A binder to this bacterial cytochrome c has to grip a surface made of loops, where leucine, valine and isoleucine side chains lie beside aspartate and glutamate. The chemical problem is to cover the greasy groups while leaving the charged ones with water or a polar partner.

The target sequence is: MDRGVIIYEDFCMNCHLVDGEGVENVIPPLALSDFLMKNREESLKVVKFGQSGKIVVNGKTYNGTMTAMGLTGQEIADVMNYITNSFGNSNAIKFTEQEVLKIEK

The starting binder, a nanobody, is: QLQLVESGGGLVQAGGSLRLSCTASGRSFFMGWFRQGPGKEREFVALIAVILGITYYADSVKGRFTISRDNAKNTLYLQMNSLKSEDTAVYYCAAIAKDRETGRTALYWGKGTRVTVSS

Predicted starting complex, target first:
């Protein structure tokens, strides 16, 4: 159990829910998410800066707003490592604070 | 278990308005409204994220329906304006919450309230 789980529960679970399942047609899933697992840099941008507008996840279009949560670079790395290795996802390439800090809009 | 009780349904003329209410017995992540028209599958109408207050609407009701919530009364509202015959349906209050016994997310439904829009 790492810090990522605690960050997920505090900042993400209220919308993405207990198992990262999201809400069909409203909140995109993190579980088995093609967007999350295929778009490393864009996924970091979503968490660091927020997201608005249309995105496609697992073939479905979502058009909402996710506000930036004010997380530090280390907290973003920790939660990204958690979600990319949870909910049926598997990621061998760890996120680091340095990687997060390099991300720009 | 989380209980949801709807009220406010009825018969109304096209172009008219109704306000539905739903009282919840406990906390939830989301609350919302779904509807089922005659011979149709249940469809999404509107949803509100309880903590952040962000609202979501089906395209067919945007601009005509407004979802809101009174935190103190733990009551969800749906203001329906400019009603059309297509809006005739049983409207169900729904909540997405953590199930106390399993620790997993569960979807809870009210029994529904009927809205009939006459031409």
């Amino acid at each position: 159990m790492d810090r990522g789980v605690i960050i997920y529960e505090d900042f993400c679970m209220n919308c993405h829910l207990v198992d990262g399942e999201g809400v069909e047609n409203v909140i995109p899933p993190l579980a088995l998410s093609d967007f999350l697992m295929k778009n490393r840099e864009e996924s970091l941008k979503v968490v660091k800066f927020g997201q608005s507008g249309k995105i496609v996840v697992n073939g479905k279009t979502y058009n909402g707003t996710m506000t930036a949560m004010g997380l530090t670079g280390q907290e973003i790395a920790d939660v990204m490592n958690y979600i990319t290795n949870s909910f049926g996802n598997s990621n061998a390439i760890k996120f680091t604070e340095q990687e997060v800090l390099k991300i720009e809009k | 278990q989380l209980q949801l009780v709807e009220s406010g349904g009825g018969l109304v003329q096209a172009g008219g308005s109704l306000r539905l209410s739903c009282t919840a017995s406990g906390r939830s992540f989301f609350m919302g409204w779904f509807r089922q028209g005659p011979g149709k599958e249940r469809e999404f109408v509107a949803l509100i994220a309880v903590i952040l207050g962000i609202t979501y609407y089906a395209d067919s009701v945007k601009g005509r329906f407004t979802i809101s919530r009174d935190n103190a009364k733990n009551t969800l509202y749906l203001q329906m304006n400019s009603l059309k015959s297509e809006d005739t349906a049983v409207y169900y209050c729904a909540a997405i919450a953590k199930d106390r016994e399993t620790g997993r997310t569960a979807l809870y439904w009210g029994k529904g309230t009927r809205v009939t829009v006459s031409s």

Residues are numbered sequentially along each chain, not by an antibody scheme. All structures and binding changes here are computed predictions, not experimental observations. Each design is made from the best one so far, called the parent, and compared with it.

The first design swaps binder phenylalanine 30 to leucine. The ring of Phe30 rests against the target's Cys15, Leu17, Val23 and Ile27. The swap is predicted to diminish binding, and the variant has no reliable bound pose. Leucine is also hydrophobic, but is probably too small to span this patch.

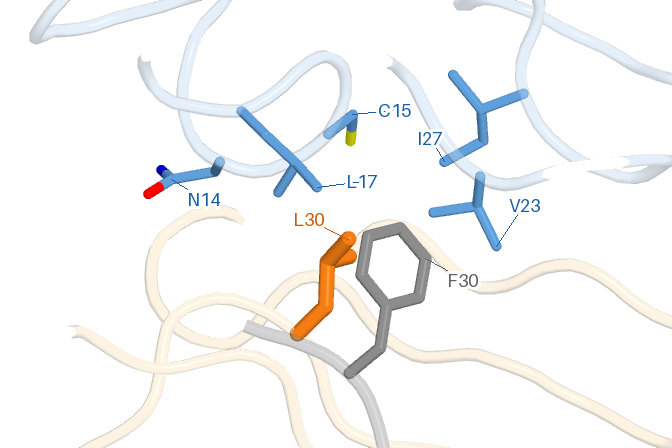
Phenylalanine 30 to leucine, with the old side chain in gray, the new one in orange, and target residues including Cys15, Leu17, Val23 and Ile27 in blue. Throughout, dashed lines are the polar contacts of just the one model drawn; the description keeps to bonds found in a majority of the models.

Next door, phenylalanine 29, which lies on target Leu17 and Val18, goes to isoleucine. The modelled interface deteriorates. The binder's placement becomes uncertain, perhaps because a branched chain cannot reproduce the ring's flat face.

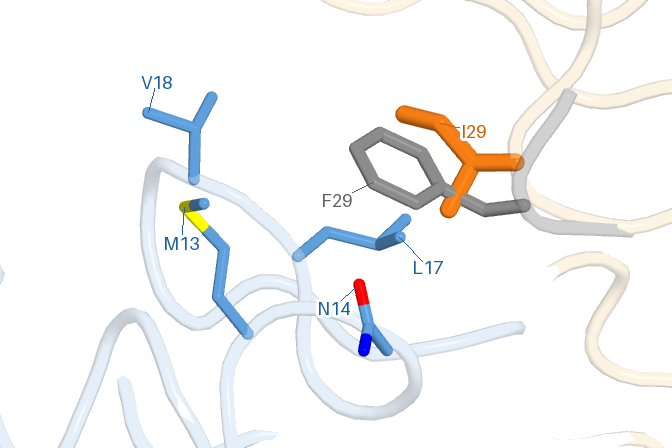
Phenylalanine 29 to isoleucine, beside target Met13, Asn14, Leu17 and Val18.

Swapping threonine 105 to alanine alters a residue that touches target Leu17 and hydrogen bonds to Glu21 and the backbone of Val18. The result is a predicted loss. No dependable pose emerges, but the missing hydroxyl is a likely cause.

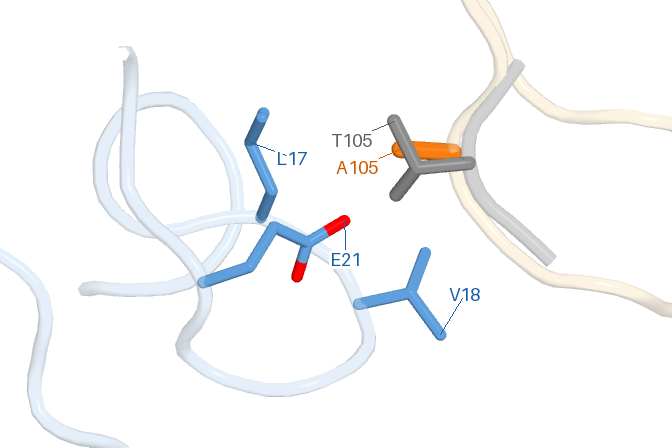
Threonine 105 to alanine, laid onto the parent's pose near target Leu17, Val18 and Glu21.

Alanine 106 to serine adds a hydroxyl at a position with no steady target contact. This is predicted to be neutral, so the parent stays. Serine finds no partner either, and binder Arg104 loses its packing against target Asp19 at no evident cost.

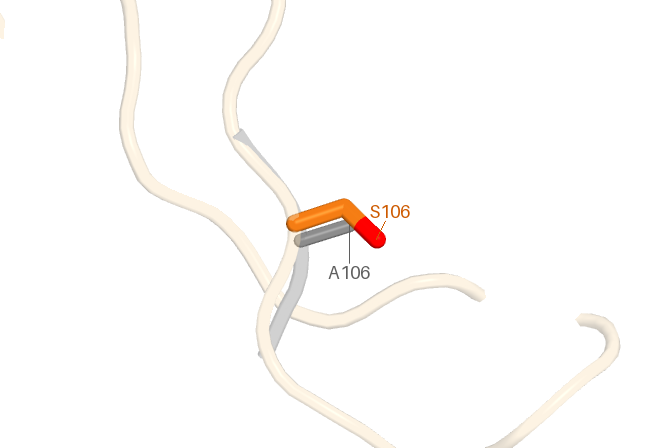
Alanine 106 to serine, with no target residue close enough to draw.

Phenylalanine 29 to leucine puts another aliphatic chain in place of the ring on target Leu17 and Val18. The swap is predicted to be deleterious, leaving no trustworthy pose. Since leucine and isoleucine both fall short, the position of the branch is unlikely to be the problem.

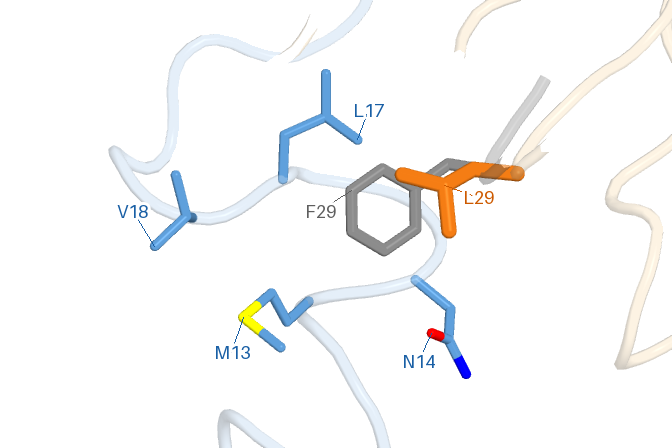
Phenylalanine 29 to leucine, with target Met13, Asn14, Leu17 and Val18.

Threonine 105 to lysine replaces the hydrogen-bonding partner of target Val18 and Glu21 with a long, positive chain. Predicted binding diminishes, and the complex cannot be modelled with confidence. Lysine could in principle pair with glutamate, but this result and the alanine one suggest that the position needs a compact polar group.

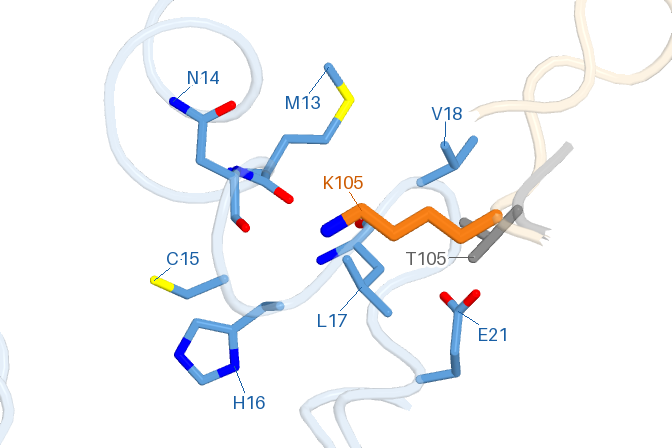
Threonine 105 to lysine, laid onto the parent's pose among target residues including Leu17, Val18 and Glu21.

Lysine 98, which leans on target Val18, is swapped to leucine. The modelled interface fares about the same, and the swap is not kept. Leu98 only grazes Val18, and binder Thr105 loses its hydrogen bond to that residue's backbone. Extra hydrophobicity seems to buy nothing here.

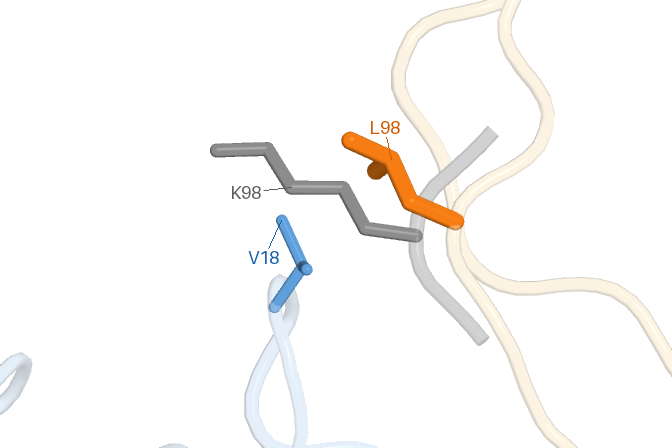
Lysine 98 to leucine, next to target Val18.

One design combines phenylalanine 29 to methionine with phenylalanine 30 to tryptophan. Between them, the old rings cover target Cys15, Leu17, Val18, Val23 and Ile27. The pair brings a predicted loss and an unresolved binding mode. Tryptophan may be too bulky or methionine too flexible, but this design cannot separate the two.

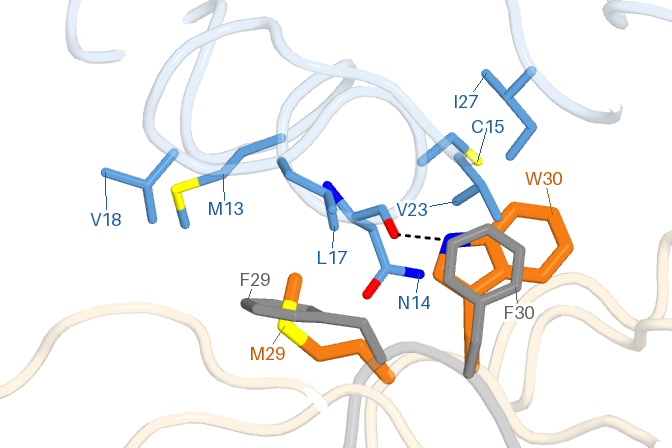
Phenylalanine 29 to methionine and phenylalanine 30 to tryptophan, with target residues including Cys15, Leu17, Val18, Val23 and Ile27.

Phenylalanine 30 to glutamine sets an amide where the ring meets target Cys15, Leu17, Val23 and Ile27. The modelled interface deteriorates, with no convincing pose. A polar group is a poor match for this oily patch, and glutamine, like leucine, presumably lacks the breadth to cover it.

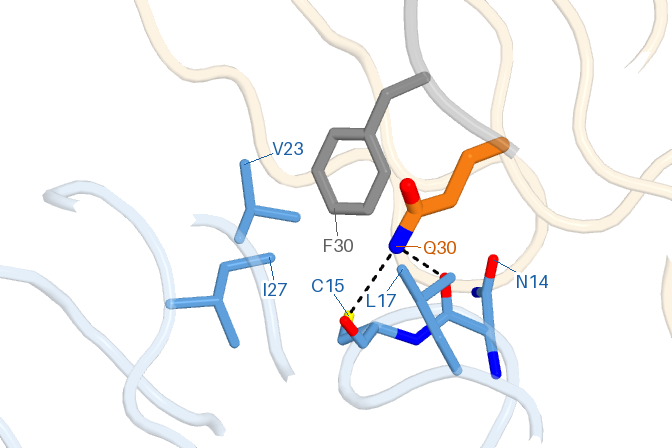
Phenylalanine 30 to glutamine, with target Asn14, Cys15, Leu17, Val23 and Ile27.

Phenylalanine 29 to methionine now comes alone, replacing the ring over target Leu17 and Val18. It is predicted to be deleterious, and again the pose is uncertain. Methionine could therefore account for the double swap's loss, which leaves the effect of Trp30 unknown.

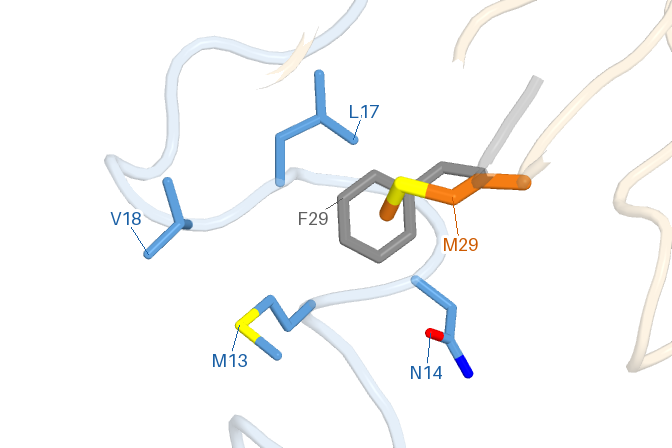
Phenylalanine 29 to methionine, facing target Met13, Asn14, Leu17 and Val18.

Lysine 98 to arginine changes the positive side chain that rests on target Val18. This is predicted to boost binding, and the design becomes the parent. Arg98 also rests on Val18, so its own contacts do not explain the gain, though its broad guanidinium group may fit better.

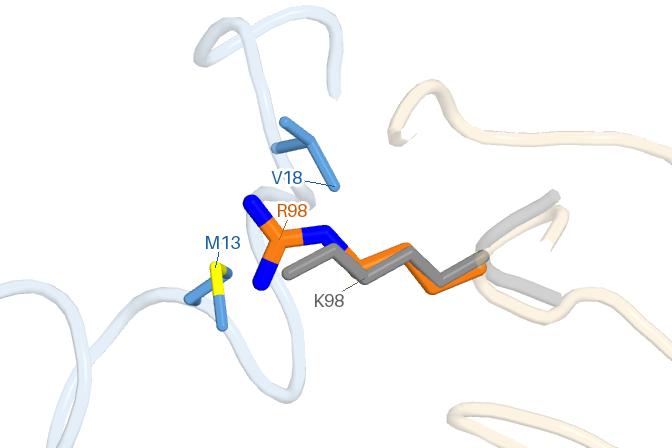
Lysine 98 to arginine, near target Met13 and Val18.

Phenylalanine 29 to glutamine is then paired with arginine 98 to methionine. In this parent, Phe29 reaches target Met13 and Asn14 as well as Leu17 and Val18, while Arg98 meets Val18. The predicted loss is large, and the binder cannot be reliably placed. Both swaps may uncover Val18, but their shares of the loss are unknown.

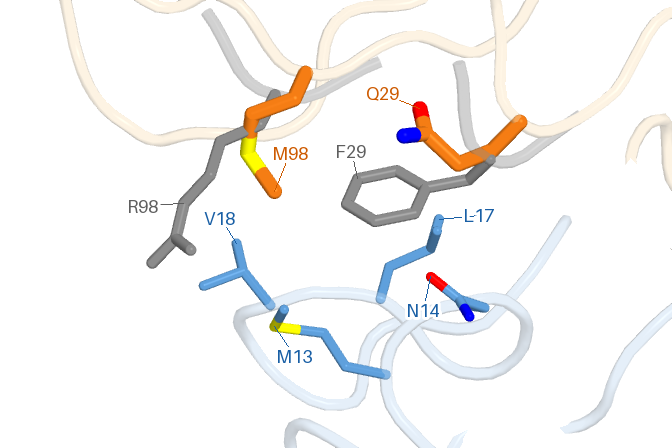
Phenylalanine 29 to glutamine and arginine 98 to methionine, with target Met13, Asn14, Leu17 and Val18.

Another design joins glycine 103 to valine with arginine 104 to lysine. In the parent, Gly103 just brushes target Val18, and Arg104 hardly reaches target Asp19. The modelled interface improves, and both swaps are carried forward. Val103 remains in marginal contact with Val18, whereas Lys104 lies against Asp19 and forms a salt bridge. That charge pair is a plausible reason, but valine could also stiffen the loop, and neither swap is tested alone.

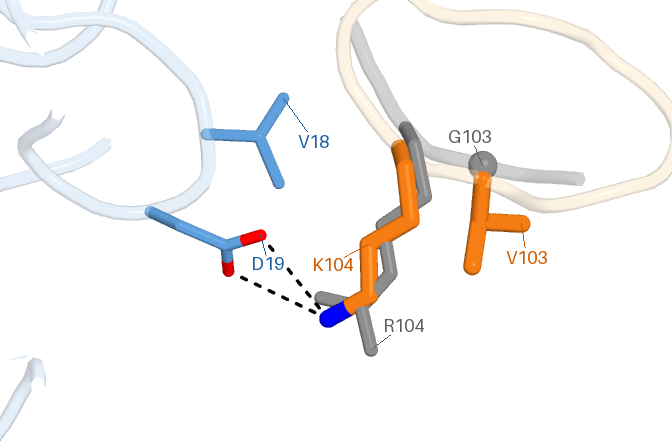
Glycine 103 to valine and arginine 104 to lysine, beside target Val18 and Asp19.

Phenylalanine 29 to arginine puts a charge where the ring covers target Met13, Asn14, Leu17 and Val18. Binding is predicted to diminish sharply, and no credible pose remains. Losing the ring and setting a charge against a largely nonpolar surface probably both contribute.

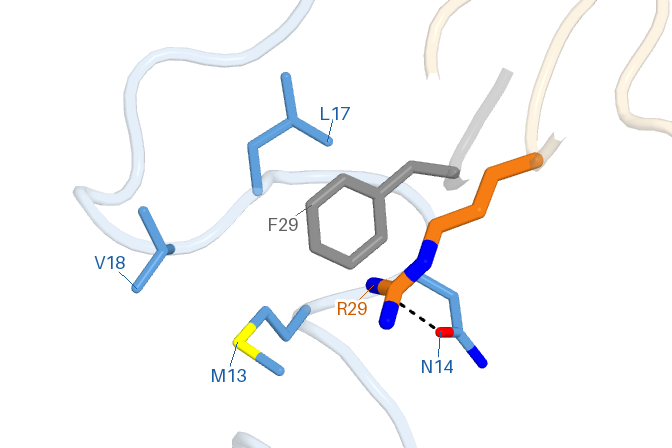
Phenylalanine 29 to arginine, with target Met13, Asn14, Leu17 and Val18.

Leucine 107, which has no consistent contact with the target, is swapped to tyrosine. A large predicted gain makes this design the parent. Tyr107 only skims target Val23 and Glu24, while binder Phe44 regains the packing on target Val26 that it has in the starting design. The tyrosine's light contacts hardly explain so large a change, so it may act indirectly, by adjusting how the binder sits.

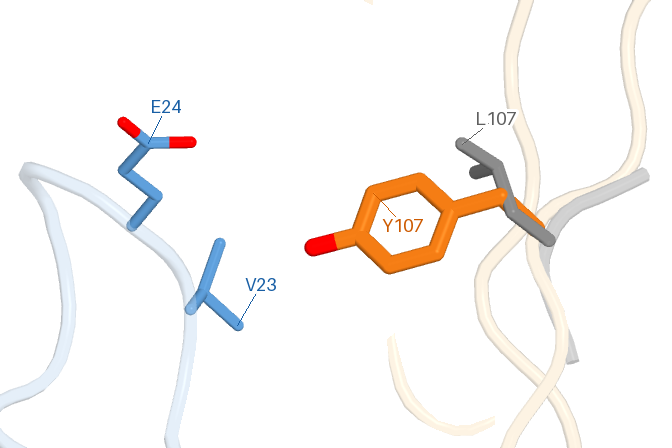
Leucine 107 to tyrosine, near target Val23 and Glu24.

Isoleucine 51 to glutamine comes together with isoleucine 54 to leucine. The old residues lightly touch target Asn14 and Thr67, respectively. The combination is predicted to be neutral, and the parent is retained. Gln51 hydrogen bonds to Asn14, and Leu54 grazes target Thr65. The new bond may merely replace one that Asn14 would make with water.

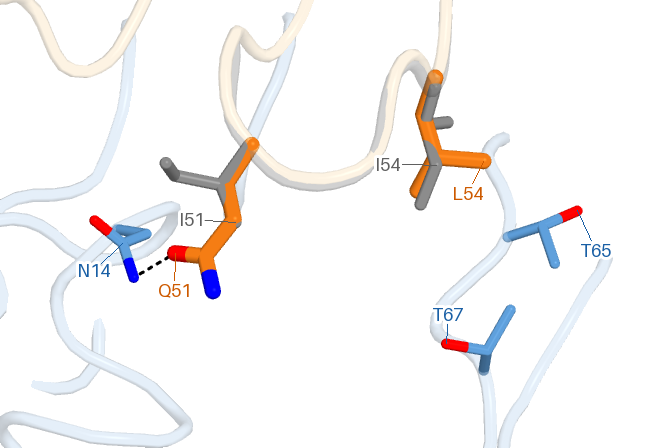
Isoleucine 51 to glutamine and isoleucine 54 to leucine, with target Asn14, Thr65 and Thr67.

The best design overall carries lysine 98 to arginine, glycine 103 to valine, arginine 104 to lysine and leucine 107 to tyrosine. It is predicted to bind far better than the start, and its interface is modelled with moderate confidence.

Its sequence is: QLQLVESGGGLVQAGGSLRLSCTASGRSFFMGWFRQGPGKEREFVALIAVILGITYYADSVKGRFTISRDNAKNTLYLQMNSLKSEDTAVYYCAAIARDRETVKTAYYWGKGTRVTVSS

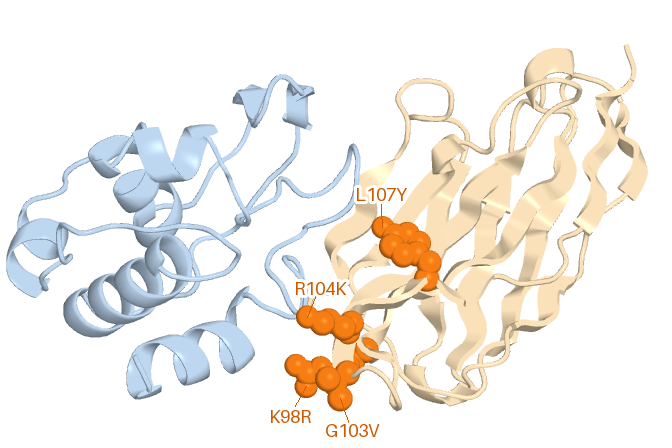
The whole final complex, with the target in pale blue, the binder in pale orange and the side chains that differ from the start as orange spheres.

For this target, the predictions favor a binder with phenylalanine at both 29 and 30, covering the nonpolar surface around target Leu17. Binder Ile96 adds to that cover, and Phe44, Leu47 and Tyr56 gather around target Val26, although these four positions are not varied. On the acidic side, the predictions favor a small hydrogen-bonding threonine at 105 for target Glu21 and the Val18 backbone, and lysine at 104, introduced alongside Val103, for target Asp19. Arginine is preferred at 98, and tyrosine at 107 despite its light contact. The swaps to avoid are those predicted to weaken this core: aliphatic or polar replacements for either central phenylalanine, a positive charge at 29, and alanine or lysine at 105.